The target is the flagellar basal body rod protein FlgB from Lysobacter.

Target sequence: MSSEITIDAVRLALGMQEMQARVASTNIANANRPGAQALRVNFSALQQSLGDIASGSGSGDMASELLDAEAALQSAGPIVSGLPINLDQEVGSMVIAGTRYQALGEALSRQFGLMRLAISGRS

Starting minibinder sequence: MEKLLEELEEFYKRPGGFKGEQKNAVKSLRKQKGGKDHKKLIKKIKKAIKKIEDLTEEVLEEIEEAME

Every structure and every effect on binding described here comes from computed models of the complex, not from measurement.

## Binder positions 11, 44 and 66

Is predicted binding lower or higher after mutating phenylalanine 11 to alanine, lysine 44 to alanine and alanine 66 to glycine?

Lower than for the starting design, our first running best. There, Phe11 rests against target Leu14, Glu18 and Tyr101, Lys44 against target Val91, and Ala66 against target Arg116. The mutant cannot be placed reliably. Each mutation shortens a contacting side chain, so lost packing is a plausible cause.

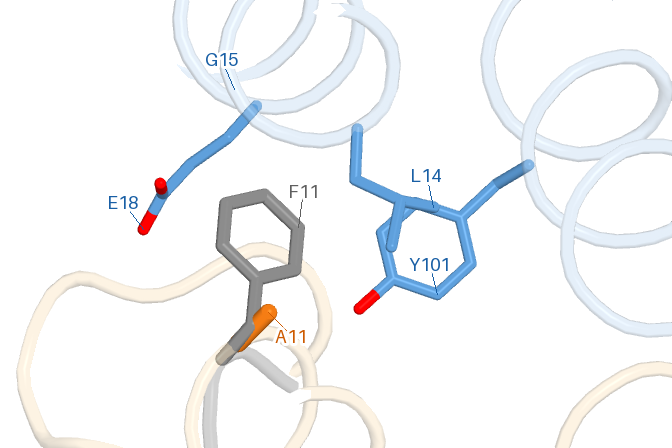
Phenylalanine 11 to alanine near target Leu14, Gly15, Glu18 and Tyr101, with the old side chain gray, the new one orange and target residues blue. The close-ups each come from a single predicted structure, whose polar contacts are dashed; the description keeps to bonds found in a majority of the models.

## Binder positions 9 and 24

True or false: with glutamate 9 to aspartate and asparagine 24 to phenylalanine, the mutant and the running best bind about equally?

True, as predicted. Position 9 makes no lasting contact either way. Asn24 grazes target Ser25, whereas Phe24 leans on target Ala29. Backbone hydrogen bonds to target Tyr101 and Ser25 disappear elsewhere, perhaps cancelling that gain. Neither mutation is kept.

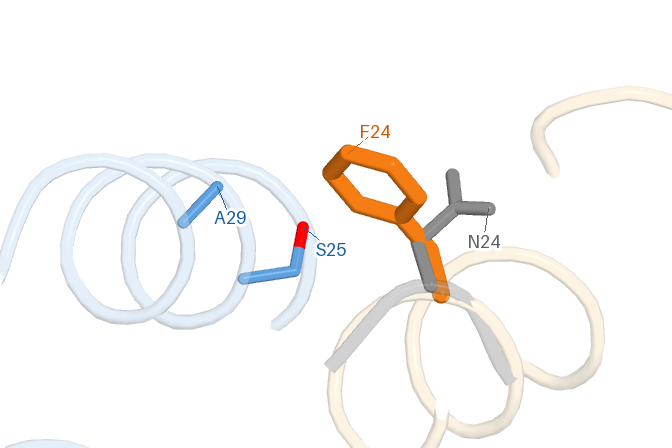
Asparagine 24 to phenylalanine, with target Ser25 and Ala29.

## Binder positions 8, 18 and 45

Do leucine 8 to lysine, phenylalanine 18 to tryptophan and isoleucine 45 to leucine leave affinity intact?

No, predicted affinity drops. All three original side chains lie on largely nonpolar surface: Leu8 on target Leu14, Tyr101 and Leu108, Phe18 on target Gln17, Ala21, Ala97 and Gly98, and Ile45 on target Val91 and Met94. A buried charge, a larger ring or altered branching could each spoil the fit, but the mutant's placement is too uncertain to tell.

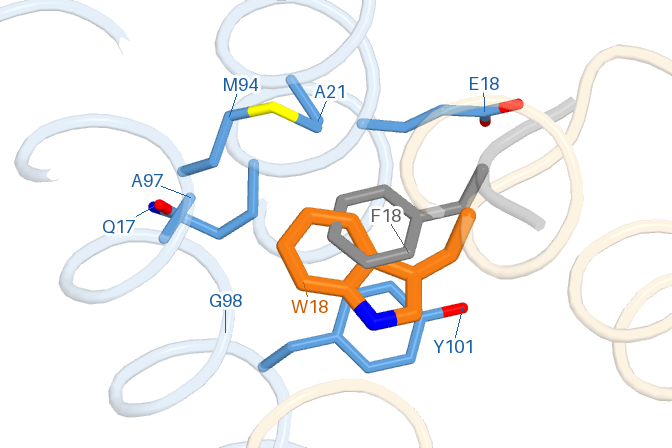
Phenylalanine 18 to tryptophan, with target residues including Ala21, Ala97 and Gly98.

## Binder positions 7, 11 and 21

Does it hurt or help to mutate glutamate 7 to methionine, phenylalanine 11 to asparagine and glutamate 21 to arginine?

It hurts predicted binding. In the running best, Glu7 forms a salt bridge with target Arg11, while Glu21 pairs with target Arg22 and hydrogen-bonds to target Ser25. The mutant has no dependable pose. Arginine at 21 might repel the target's arginine, and Asn11 gives up an aromatic packing surface.

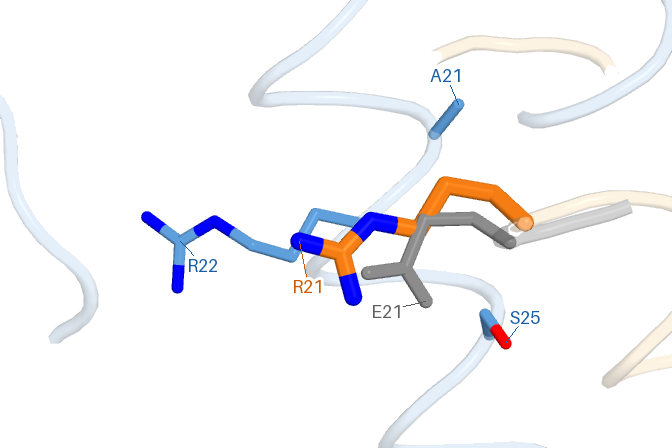
Glutamate 21 to arginine, with target Ala21, Arg22 and Ser25.

## Binder positions 7, 11 and 18

What happens to binding with glutamate 7 to arginine, phenylalanine 11 to arginine and phenylalanine 18 to tyrosine?

It is predicted to go down. No trustworthy arrangement emerges, so we reason from the old contacts. Arg7 would face the like charge of target Arg11, the arginine replacing Phe11 would bring charge to target Leu14, and Tyr18 would need room for its hydroxyl.

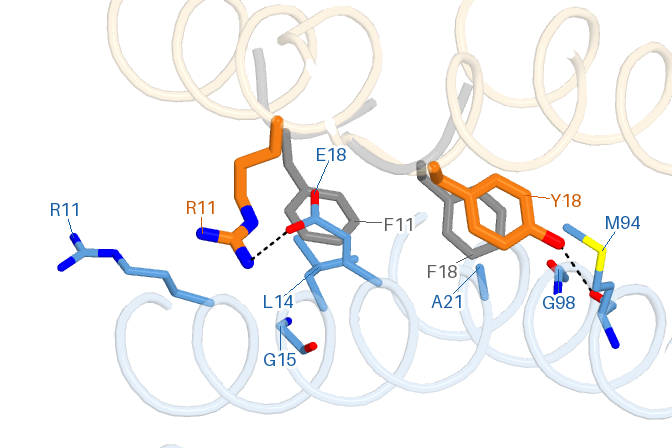
Phenylalanine 18 to tyrosine and phenylalanine 11 to arginine, with target residues including Arg11, Leu14 and Ala21.

## Binder positions 4 and 29

Is binding lower or higher after leucine 4 to isoleucine and leucine 29 to serine?

Far lower, by prediction. Leu4 touches target Ile7 and Leu108, and Leu29 nestles against target Ile28 and Leu87. The mutant's contacts cannot be read with confidence. Small, polar serine seems a poor partner for two hydrophobic side chains, although Ile4 may also contribute.

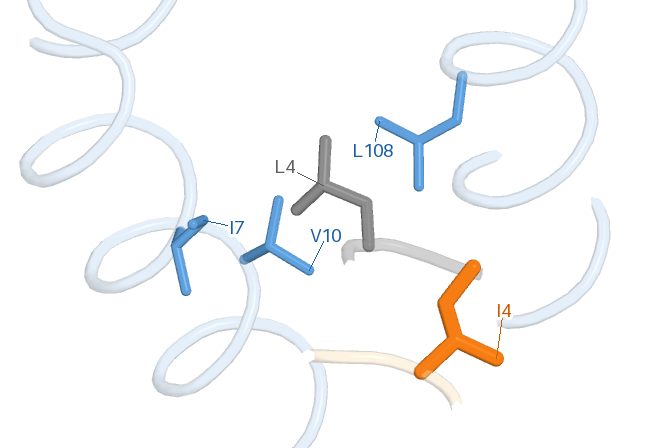
Leucine 4 to isoleucine, laid onto the earlier pose, with target Ile7, Val10 and Leu108.

## Binder positions 7 and 58

True or false: glutamate 7 to glutamine and glutamate 58 to valine give about the same binding as the running best?

False; predicted binding is far better. Gln7 gives up the salt bridge with target Arg11 and only brushes it. Val58 just reaches target Ser109, where Glu58 had no steady partner. Binder Met1 and Leu4 gain contact with target Glu4, while binder Leu8 leaves target Tyr101. These contacts do not readily explain so large a gain. Both mutations enter the running best.

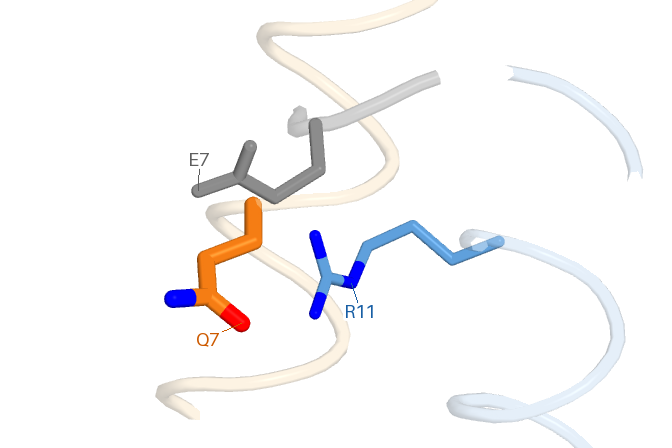
Glutamate 7 to glutamine beside target Arg11, with the old binder laid onto the new pose.

## Binder positions 41 and 66

Do leucine 41 to tyrosine and alanine 66 to leucine leave affinity unchanged?

No, predicted affinity increases. Tyr41 preserves the packing against target Leu87, Asp88 and Val91 and adds a hydrogen bond to that aspartate, a good match for a patch that is part oily, part charged. Ala66 by now touches only target Phe112, and the longer Leu66 also reaches target Met115 and Arg116. Either mutation could help, and both are carried forward.

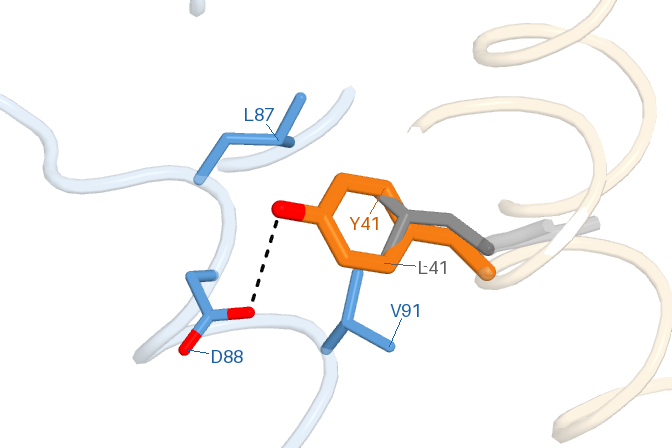
Leucine 41 to tyrosine, with target Leu87, Asp88 and Val91.

## Binder positions 29 and 48

Do leucine 29 to phenylalanine and alanine 48 to valine hurt or help?

They hurt predicted binding badly. Phe29 retains leucine's partners, target Ile28 and Leu87, and Val48 makes new contact with target Met94 and Val95. Yet the binder shifts, bringing its Lys3 near the like charge of target Arg11. Extra bulk may displace the binder even as it adds contacts.

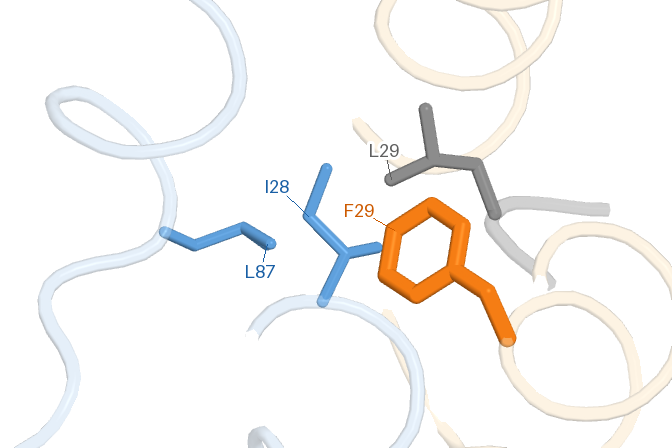
Leucine 29 to phenylalanine, with target Ile28 and Leu87.

## Binder positions 11, 29 and 31

What happens to binding with phenylalanine 11 to leucine, leucine 29 to phenylalanine and lysine 31 to alanine?

It is expected to fall steeply. Phe11 covers target Leu14, Gly15 and Tyr101, whereas Leu11 meets only target Glu18. Phe29 again touches target Ile28 and Leu87, and position 31 stays off the interface. Thinner packing at 11 and crowding at 29 are both possible causes.

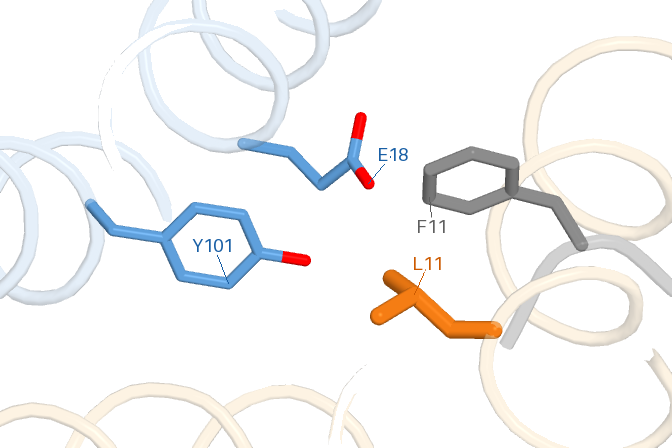
Phenylalanine 11 to leucine near target Glu18 and Tyr101, with the old binder laid onto the new pose.

## Binder positions 29 and 68

Is binding lower or higher after leucine 29 to phenylalanine and glutamate 68 to alanine?

Much lower in the prediction. Position 68, at the binder's tail, has no stable contact before or after. Phe29 keeps target Ile28 and Leu87 as neighbours, but the pose moves and binder Lys3 again approaches target Arg11. Phe29 is common to three large losses, making it the likely cause, though it is never tested alone.

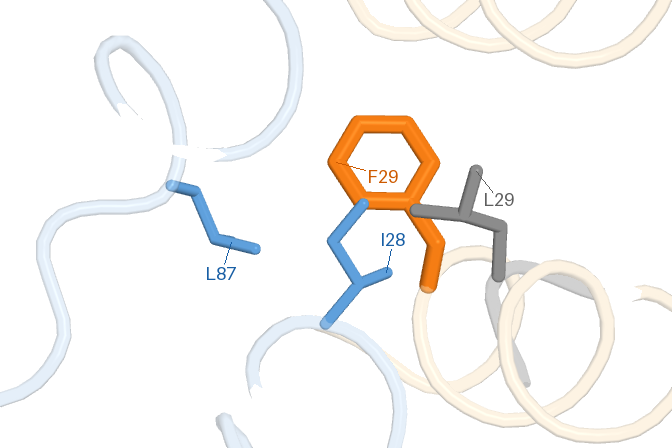
Leucine 29 to phenylalanine, beside target Ile28 and Leu87.

## Binder positions 13 and 17

True or false: the mutant with lysine 13 to serine and glycine 17 to alanine binds about as well as the running best?

False; it is predicted to bind worse. Neither residue at 13 engages the target, and Ala17 skims target Glu18 just as glycine does. Binder Gln7 even gains packing against target Arg11. The contacts leave this loss unexplained.

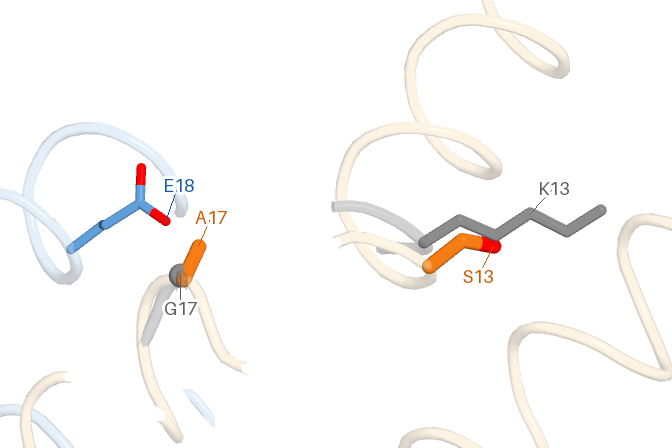
Glycine 17 to alanine and lysine 13 to serine, with target Glu18.

## Binder positions 46 and 62

Do lysine 46 to glutamine and glutamate 62 to glutamine leave affinity intact?

Yes, predicted affinity is about the same. Position 46 has no regular partner. Glu62 lies against target Ser109 and Phe112 and hydrogen-bonds to the serine. Gln62 does likewise, and its amide, able to donate a hydrogen bond, also engages that serine's backbone. The extra bond brings no clear benefit, and the running best stands.

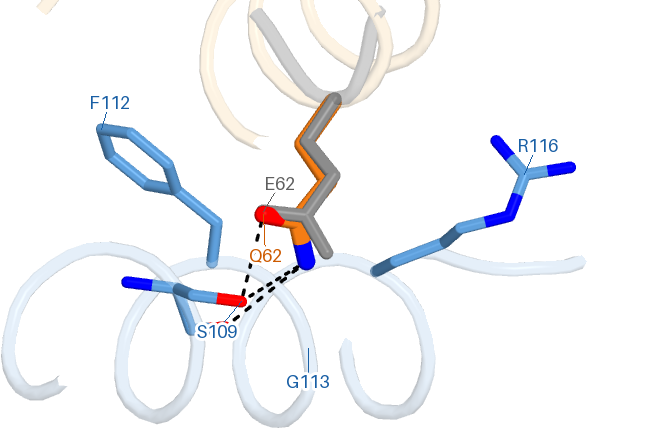
Glutamate 62 to glutamine, with target Ser109, Phe112, Gly113 and Arg116.

## Binder positions 15, 44 and 62

Does it hurt or help to combine proline 15 to leucine, lysine 44 to arginine and glutamate 62 to glutamine?

It helps predicted binding. Pro15 has no settled contact, whereas Leu15 lies against target Tyr101, and removing a proline may also steady the first helix. Lys44 grazes target Val95, and Arg44 extends that light touch to target Asp88, Val91 and Gly92. Gln62 adds the bond to the backbone of target Ser109 but loses its packing.

The binder also repositions, so that its Leu4 meets target Phe112, Met115 and Arg116. Since the previous mutant contains Gln62 without a gain, Leu15 or Arg44 may matter more. All three mutations join the running best.

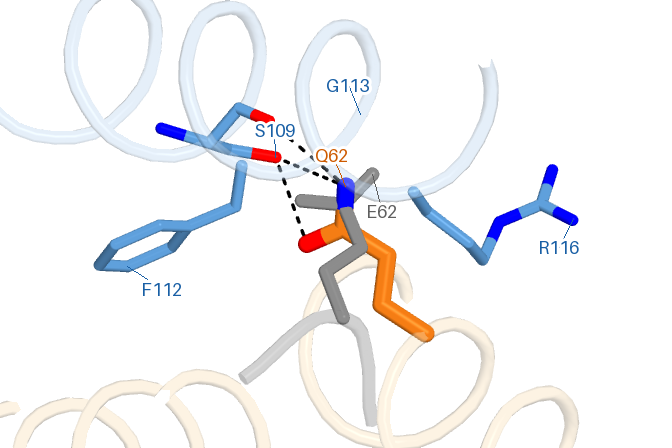
Glutamate 62 to glutamine in this mutant, near target Ser109, Phe112, Gly113 and Arg116.

## Binder positions 4 and 18

What happens to binding with leucine 4 to alanine and phenylalanine 18 to lysine?

It goes down in the model. Ala4 loses leucine's hold on target Phe112, Met115 and Arg116 and, as the pose changes, only skims target Glu4, Ile7 and Asp8. Phe18 spans two target helices, touching Gln17, Glu18 and Ala21 on one and Ala97, Gly98 and Tyr101 on the other. Lys18 holds none of these. Losing hydrophobic anchors probably explains the drop.

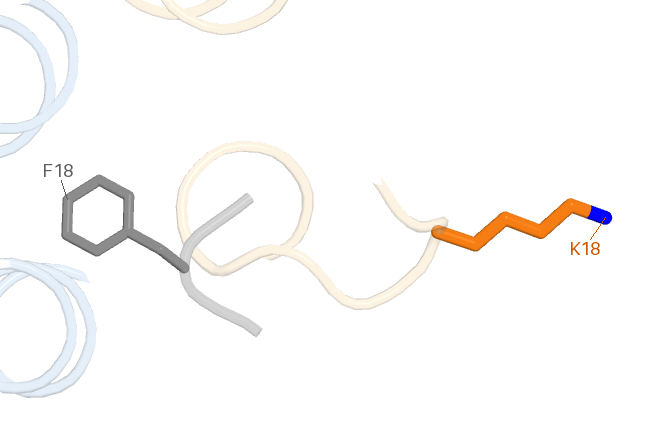
Phenylalanine 18 to lysine, with the old binder laid onto the new pose and no target residue near enough to draw.

## Binder positions 11 and 32

Is binding lower or higher after phenylalanine 11 to leucine and glutamine 32 to methionine?

Neither; predicted binding is essentially the same. Leu11 keeps target Leu108 and exchanges target Leu14 and Gly105 for Phe112. Met32 loses a hydrogen bond to the backbone of target Ile28 but adds packing against that residue and target Leu87. These trades may balance, and neither mutation is retained.

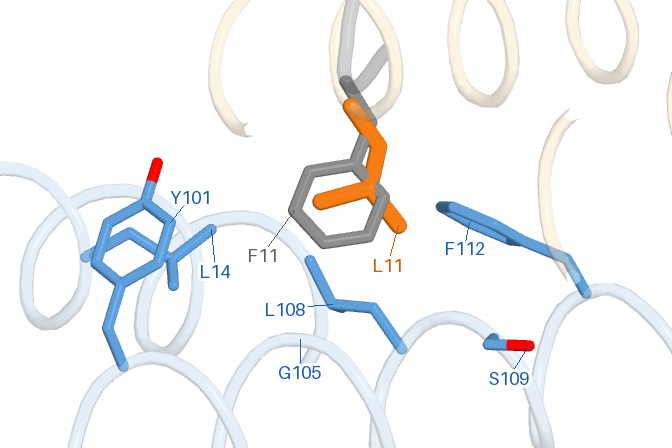
Phenylalanine 11 to leucine, with target residues including Leu14, Gly105, Leu108 and Phe112.

## Binder positions 28 and 65

True or false: serine 28 to tryptophan and glutamate 65 to glutamine leave binding about equal to that of the running best?

True, according to the prediction. Despite its size, Trp28 touches the same target residues as serine, Ile28 and Ala29. Gln65 stays against target Arg116, with a hydrogen bond replacing the salt bridge. Both sites appear tolerant, and the running best is unchanged.

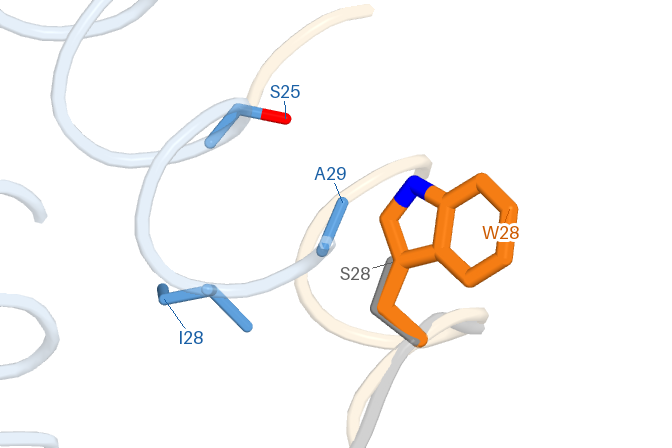
Serine 28 to tryptophan, with target Ser25, Ile28 and Ala29.

## What FlgB wants from a binder

The best design overall carries Gln7, Leu15, Tyr41, Arg44, Val58, Gln62 and Leu66. Its interface is confidently modelled, and it is predicted to bind far better than the start.

Final sequence: MEKLLEQLEEFYKRLGGFKGEQKNAVKSLRKQKGGKDHKKYIKRIKKAIKKIEDLTEVVLEQIEELME

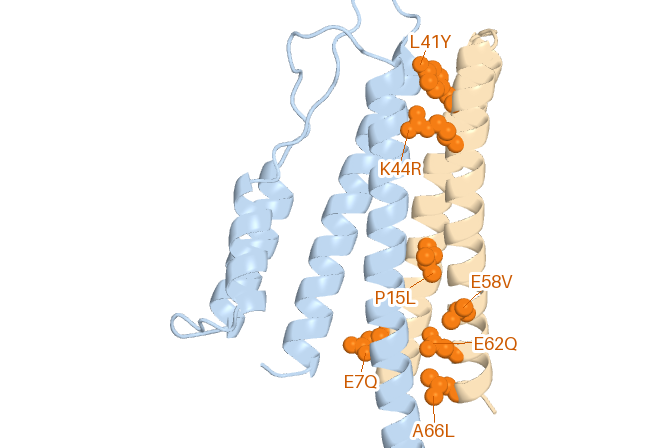
The final complex, with the target pale blue, the binder pale orange and side chains that differ from the start as orange spheres.

The predictions favor a hydrophobic face laid along the target's helices: Leu4 on target Phe112 and Met115, Phe11 on target Leu14 and Leu108, Phe18 over the target's small Ala21, Ala97 and Gly98, and Leu29 on target Ile28 and Leu87. Leucine appears acceptable at 11 in the final pose.

Around that face, they favor Leu15 against target Tyr101, Tyr41 hydrogen-bonded to target Asp88, Leu66 against target Arg116, and the uncharged pair Gln7 and Val58. These arrive in combinations, so their individual worth is inferred. Binder positions 28, 32, 62 and 65 seem more forgiving.

The predictions disfavor mutants that put charged or very small residues into the hydrophobic face, or arginines opposite target Arg11 and Arg22. Above all, they favor keeping a medium-sized aliphatic side chain at binder position 29, where every mutant bearing serine or phenylalanine fares far worse.